# Side-chain swaps in a minibinder against a bacterial DUF2283 protein

The binder covers a stretch of strands and adjoining loops on a bacterial DUF2283 domain-containing protein. This surface mixes exposed aromatic rings with many acidic side chains and a few arginines, and the 94-residue binder meets it mainly through its third and fourth helices.

Target sequence: MRLEYFPDTDTLYIQLTDVRGADAQEVAEDVVLDFDDKGNVIGIEIEHASRRMNLRDLHVSALPQAV

Starting binder: NPVNWGSSSEVDRKLHEKFVSLTLFILRKAGKSEEEIEEVLEEALEEAAETGDVIQVLKSLYFAYLTSEQNKEVRKEVIKRLNELYDLIEERNQ

Predicted complex (target, then binder):
Amino acid sequence: MRLEYFPDTDTLYIQLTDVRGADAQEVAEDVVLDFDDKGNVIGIEIEHASRRMNLRDLHVSALPQAV
Amino acid sequence: NPVNWGSSSEVDRKLHEKFVSLTLFILRKAGKSEEEIEEVLEEALEEAAETGDVIQVLKSLYFAYLTSEQNKEVRKEVIKRLNELYDLIEERNQ
């Protein structure tokens, strides 16, 4: 999983799977889901991210060990 | 695997052409000056060569430079062009 913040556009991108995209749909204001050609969600785009969350505060627990 | 932009391979030449074209498309849509476009293009080519991840460099440019409103306008075209690059990368790996 890749999580990237782009300060100049205030966009948070969460890549769930590194595969080809086929479509993207805004499912709520400032929230876009990216889909593959089978309809699986492969990414999440959050626009105006600094208005929605505290970007300085990320808690991660219970994730599998990185290989 | 590093990408060799100086290669004479037809697949690598096409990959270079499409990478540059999509980079320019993104930066021009973002309204960047020609001077900034030259700087960012050079940096993008270097990063792609070092990492070998052409697609990730282009995705990062897309999100770094295009606002949510601009993204809505060009999203389908960007998806199409990224998939052309995926096709070339698959051809290169055969």

All structures here are predictions, and every binding outcome is computed from them rather than measured. Swaps are always in the binder. Each mutant is built on and compared with the incumbent, the best design so far.

## S to R at position 60, A to K at position 64

Q: Both original residues, in helix 3, rest against target F6. Is binding preserved in this mutant?

A: Preserved and improved, the prediction says, so it becomes the incumbent. Both new side chains keep the ring contact and add salt bridges, R60 to target E4 and K64 to target D8. Long, positively tipped chains probably suit a ring flanked by acids.

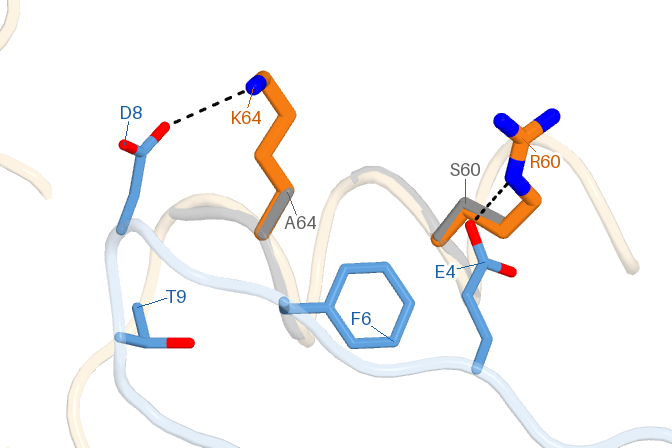
S to R at position 60 and A to K at position 64 near target E4, F6 and D8, with old side chains gray, new ones orange and target residues blue. The close-ups each come from a single predicted structure, whose polar contacts are dashed; the discussion ignores those that don't recur across predictions.

## Y to S at position 86, E to D at position 90

Q: In helix 4, Y86 lies against target R20 and hydrogen-bonds to the target's V19 backbone, while E90 pairs with R20. Are these swaps beneficial?

A: No, they are predicted to be detrimental. Both shorter residues still reach R20, but the V19 bond goes, and serine probably covers less of the arginine.

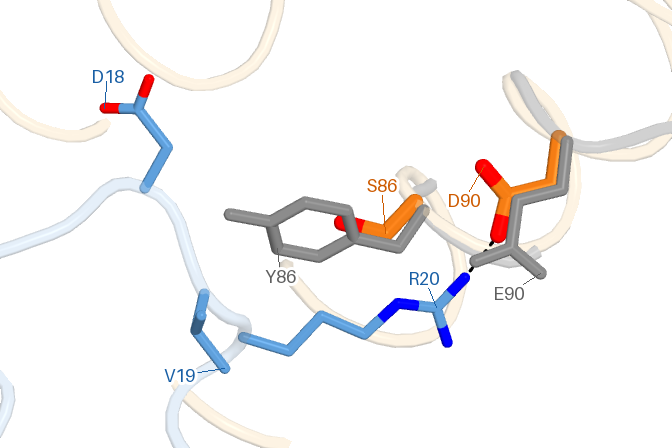
Y to S at position 86 and E to D at position 90, near target V19 and R20.

## P to E at position 2, K to S at position 64, L to S at position 66

Q: P2 has no steady partner, K64 engages target F6 and D8, and L66 grazes target T9. What outcome is expected?

A: Probably diminished binding. Positions 2 and 66 gain no contacts, while S64 only brushes its neighbours. Losing the D8 salt bridge is a plausible cause.

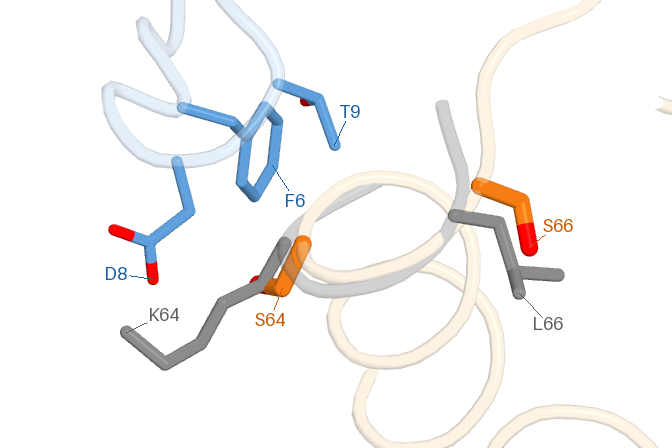
K to S at position 64 and L to S at position 66, near target F6, D8 and T9.

## F to W at position 63, K to A at position 64

Q: F63 sits against target F6, Y13 and E45, next to K64 and its bridge to target D8. Does this mutant enhance binding?

A: No, it sharply reduces predicted binding. W63 keeps both rings but leaves E45, and A64 cannot pair with D8. Either loss could matter.

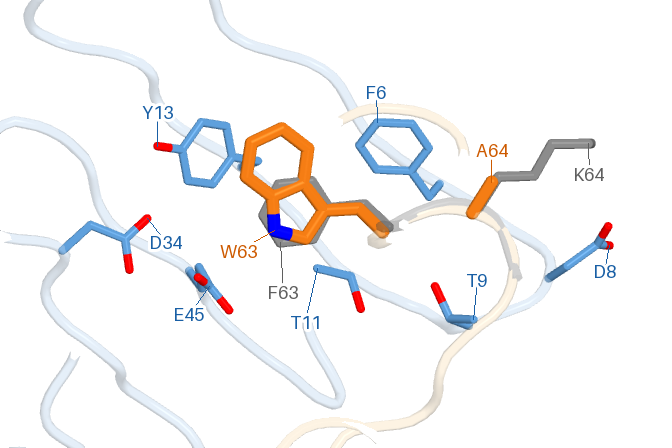
F to W at position 63 and K to A at position 64, near target F6, D8, Y13 and E45.

## K to A at position 18, K to E at position 59

Q: K18, in helix 1, has no steady partner, and K59 skims target Y13, Q15, D18 and V19. Is binding worse or better?

A: Better in the model, making this the incumbent. A18 makes no steady contact and E59 only grazes Y13, so neither explains the gain directly. Elsewhere, binder T67 settles against target T9 and E47.

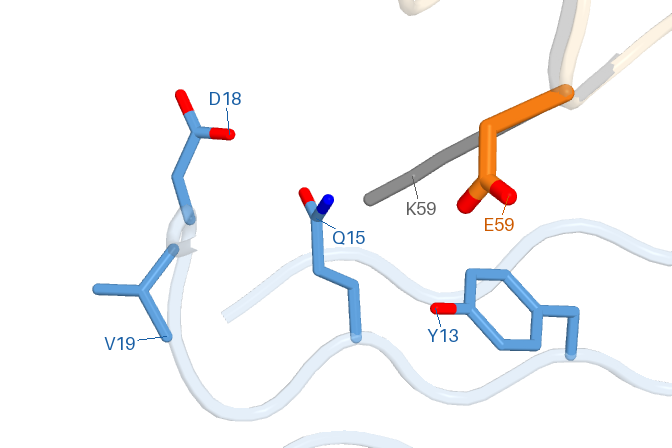
K to E at position 59, near target Y13, Q15, D18 and V19.

## E to K at position 59, T to S at position 67, N to K at position 71

Q: E59 grazes target Y13, T67 contacts target T9 and E47, and N71 has no steady partner. Do these swaps make the binder less effective?

A: No, it is predicted to be more effective, and all three carry forward. The restored K59 and the new S67 make only light contact. K71 hydrogen-bonds to target T11 and forms a salt bridge with E47, making it the likeliest contributor.

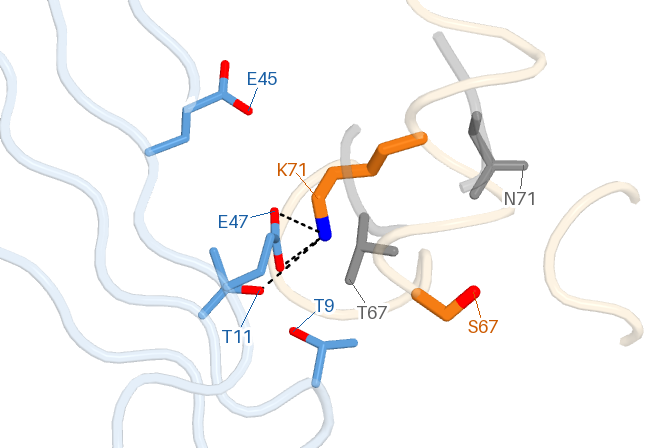
T to S at position 67 and N to K at position 71, near target T9, T11 and E47.

## F to W at position 63, N to S at position 83

Q: F63 meets target F6, Y13 and E45, while N83 hydrogen-bonds to target R20 and the G21 backbone. Is binding preserved?

A: No, predicted binding is reduced. W63 trades E45 for target T11, and S83 holds R20 but misses G21. Both tryptophan mutants lose E45, suggesting that phenylalanine fits better.

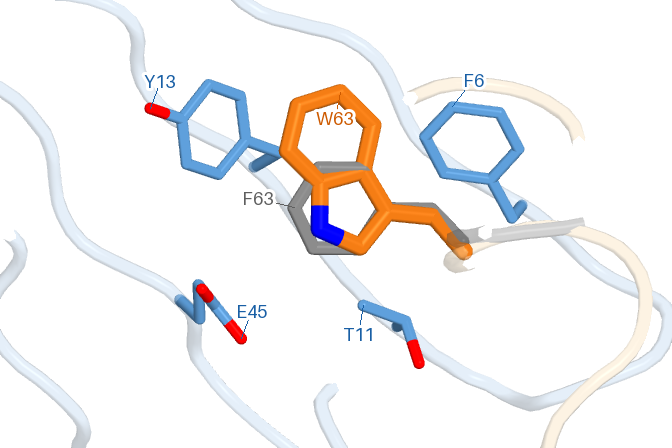
F to W at position 63, near target F6, T11, Y13 and E45.

## K to E at position 71, R to Y at position 75, Y to E at position 86

Q: K71 engages target T11 and E47, R75 covers target A24 and V32 and pairs with E45, and Y86 leans on target R20. Are these swaps beneficial?

A: No, they are highly detrimental in the model. E71 has no steady partner, Y75 keeps A24 and hydrogen-bonds to target D34, and E86 stays against R20. Removing two positive charges from an acidic patch probably costs most.

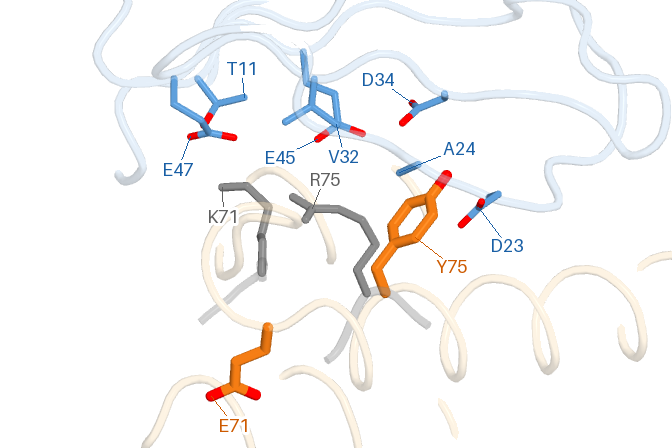
K to E at position 71 and R to Y at position 75, near target D34, E45 and E47.

## Q to K at position 56, I to F at position 79

Q: Q56 hydrogen-bonds to target Q15, and I79 rests on target A22 and D23. What outcome is expected?

A: Probably much weaker binding. The binder shifts, with K56 meeting target F6 and F79 spreading to target G21 and D34. Binder R60 loses its salt bridge, so the added contacts may come at the expense of overall fit.

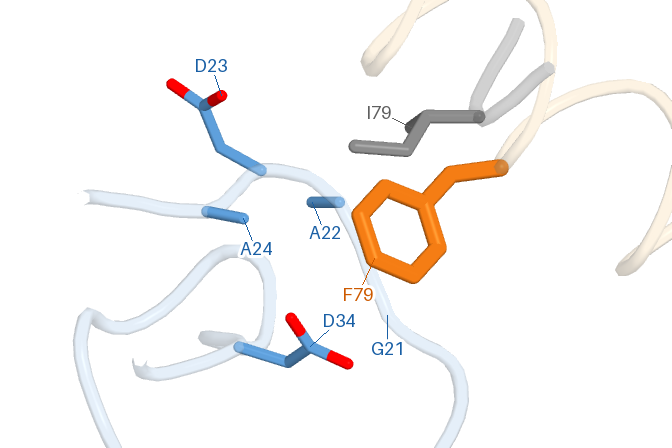
I to F at position 79, near target G21, A22, D23 and D34.

## K to S at position 64, Y to F at position 86, D to E at position 87

Q: K64 engages target F6 and D8, while Y86 and D87 hold target R20. Does this mutant enhance binding?

A: No, predicted binding falls steeply. F86 and E87 retain the R20 contacts, so suspicion falls on S64, which lacks the reach and charge to pair with D8.

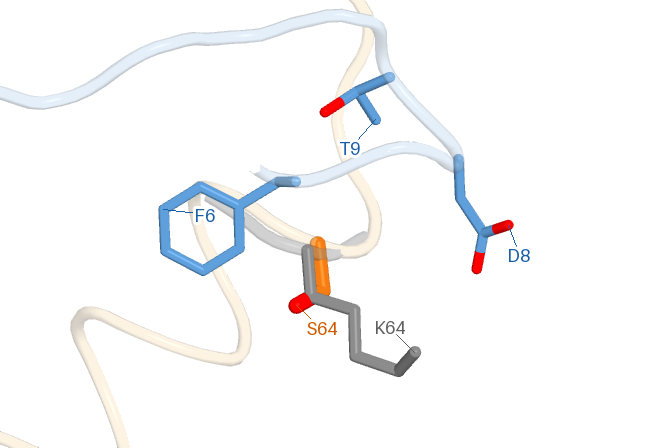
K to S at position 64, near target F6, D8 and T9.

## K to Q at position 64, K to Y at position 71, Y to F at position 86

Q: The two lysines pair with target D8 and E47, and Y86 lies along target R20. Is binding worse or better?

A: Far worse, as modelled. F86 keeps its contact, but Q64 only skims the surface and Y71 finds no steady partner. Neutral side chains apparently cannot replace these charge pairs.

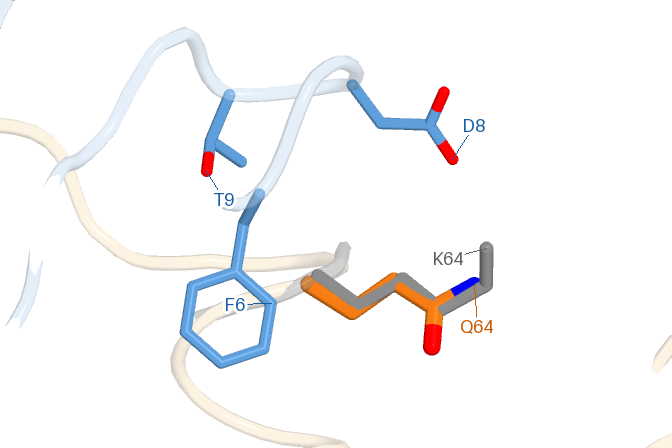
K to Q at position 64, near target F6, D8 and T9.

## R to I at position 60, K to R at position 64, K to E at position 71

Q: The original residues form salt bridges with target E4, D8 and E47, respectively. Do these swaps make the binder less effective?

A: Yes, it is predicted to be much less effective. All three bridges vanish, even though R64 remains positive. E71 also sits near target E45 and E47, which probably repel it.

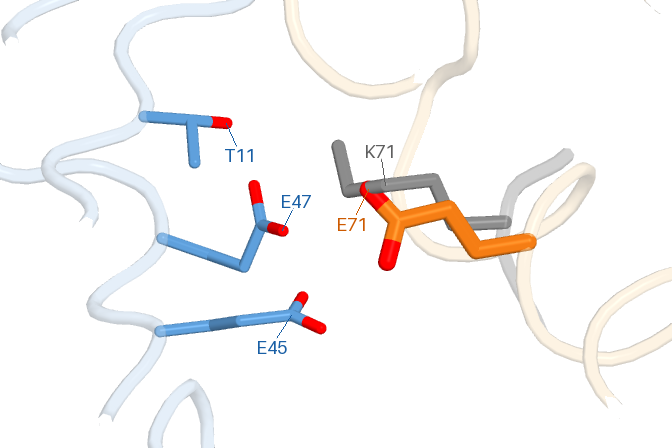
K to E at position 71, near target T11, E45 and E47.

## R to K at position 60, N to H at position 83

Q: R60 engages target E4 and F6, and N83 bonds to target R20 and G21. Is binding preserved?

A: No, it is expected to weaken. H83 keeps both hydrogen bonds, whereas K60 loses E4 and lies near the positive target R2. Arginine's length and broad tip may matter as well as its charge.

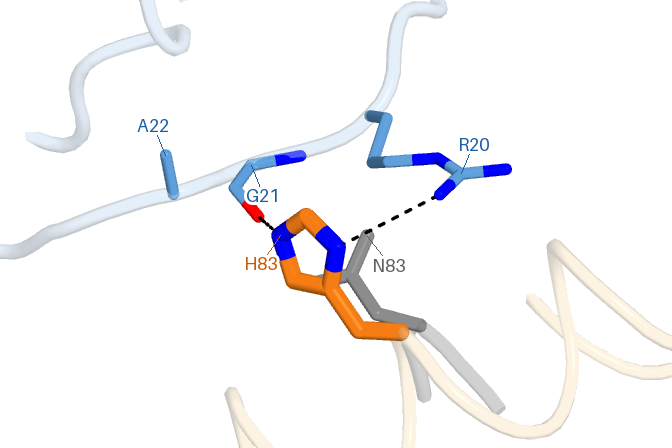
N to H at position 83, near target R20, G21 and A22.

## Q to N at position 56, S to H at position 67

Q: Q56 hydrogen-bonds to target Q15, and S67 brushes target T9. Are these swaps beneficial?

A: No, they are about neutral in the prediction, and the incumbent stays. N56 bonds to target R2 instead, and H67 sits more firmly against T9. These positions seem to allow some variation.

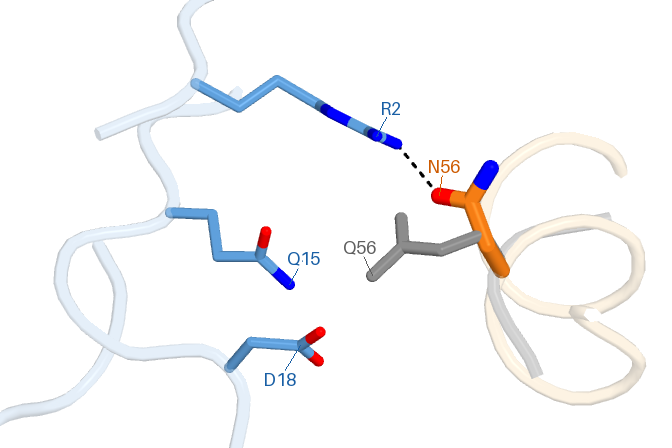
Q to N at position 56, near target R2, Q15 and D18.

## R to W at position 60, K to P at position 64, I to M at position 79

Q: R60 and K64 cover target F6 and pair with its flanking acids, while I79 contacts target A22 and D23. What outcome is expected?

A: Probably greatly diminished binding. The F6 contacts survive and M79 adds target G21, but both salt bridges go, with W60 only hydrogen-bonding to target E4. Proline may also strain helix 3.

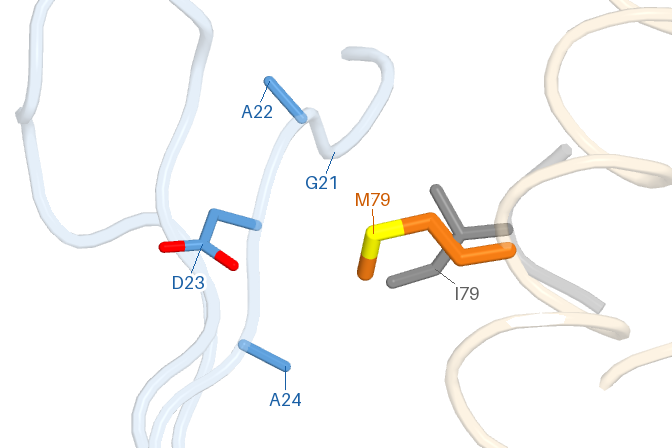
I to M at position 79, near target G21, A22 and D23.

## R to M at position 60, N to R at position 83, Y to D at position 86

Q: R60 engages target E4 and F6, N83 bonds to target R20 and G21, and Y86 flanks R20. Does this mutant enhance binding?

A: No, it greatly reduces modelled binding. D86 gains a salt bridge to R20, but M60 loses E4, and R83 gives up both hydrogen bonds to rest on target A22. Those losses, and that of binder K64's bridge, probably outweigh the gain.

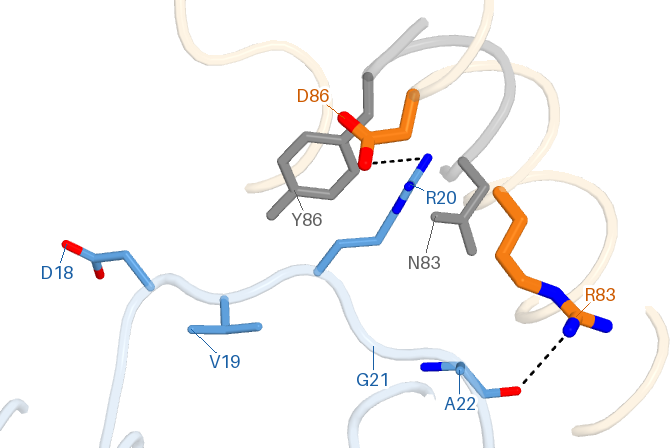
N to R at position 83 and Y to D at position 86, near target R20, G21 and A22.

## S to K at position 68, I to M at position 79

Q: S68 sits against target E47, and I79 against target A22 and D23. Is binding worse or better?

A: Much worse, by prediction, although K68 pairs with target E26 and D30 and M79 reaches further. Binder K71 and N83 each lose a hydrogen bond, hinting that the longer side chains unsettle helix 4.

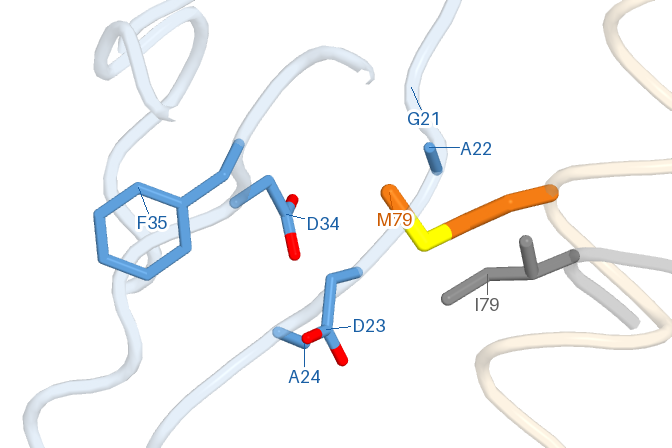
I to M at position 79, near target G21, A22, D23 and D34.

## K to P at position 64, Y to F at position 65

Q: K64 engages target F6 and D8, and Y65 grazes target T9. Do these swaps make the binder less effective?

A: Yes, far less effective in the model. F65 still grazes T9 and P64 still meets F6, but the D8 bridge disappears. That loss, perhaps with helix distortion, is the likely cause.

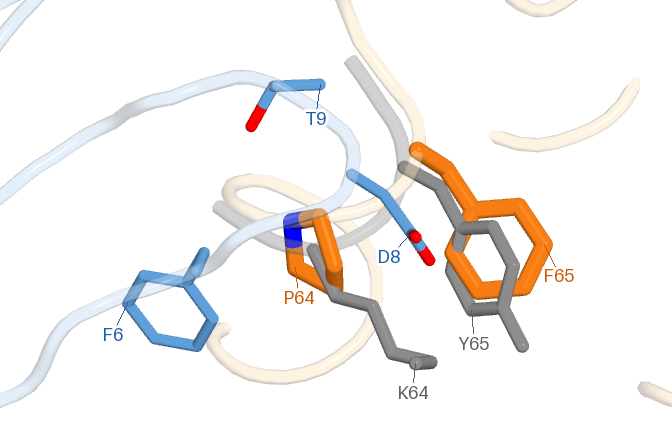
K to P at position 64 and Y to F at position 65, near target F6, D8 and T9.

## What this target wants

The best design is the incumbent that gains K71. It also carries A18, R60, K64 and S67, and is predicted to bind far better than the start, with a confidently modelled interface.

Final binder: NPVNWGSSSEVDRKLHEAFVSLTLFILRKAGKSEEEIEEVLEEALEEAAETGDVIQVLKRLYFKYLSSEQKKEVRKEVIKRLNELYDLIEERNQ

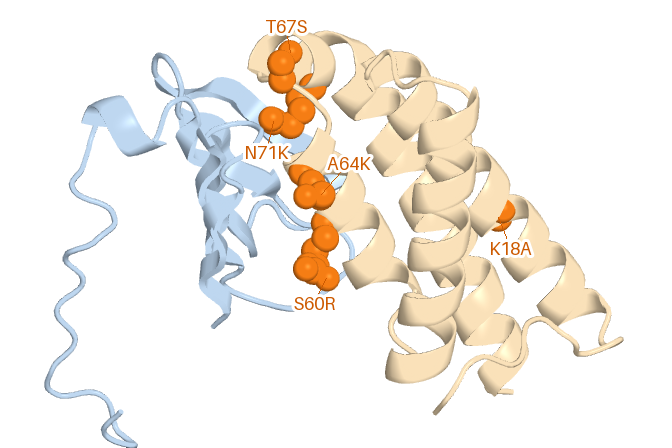
The final complex, with the target pale blue, the binder pale orange and side chains that differ from the start as orange spheres.

The predictions favor positive side chains placed to meet particular acids: binder R60, K64, K71, K72 and R75 pair with target E4, D8, E47, E26 and E45, respectively. They also favor phenylalanine at position 63, against target F6 and Y13, and compact isoleucine at position 79, over target A22 and D23. Around target R20 the preferred charge reverses, with binder D87 and E90 forming salt bridges, N83 supplying hydrogen bonds and Y86 lying alongside.

The modelled results argue against replacing R60, K64 or K71, especially with an acid at position 71, and against larger side chains at positions 63 and 79. Extra salt bridges do not guarantee a gain if established contacts suffer. Since every mutant combines swaps, each of these preferences remains an inference.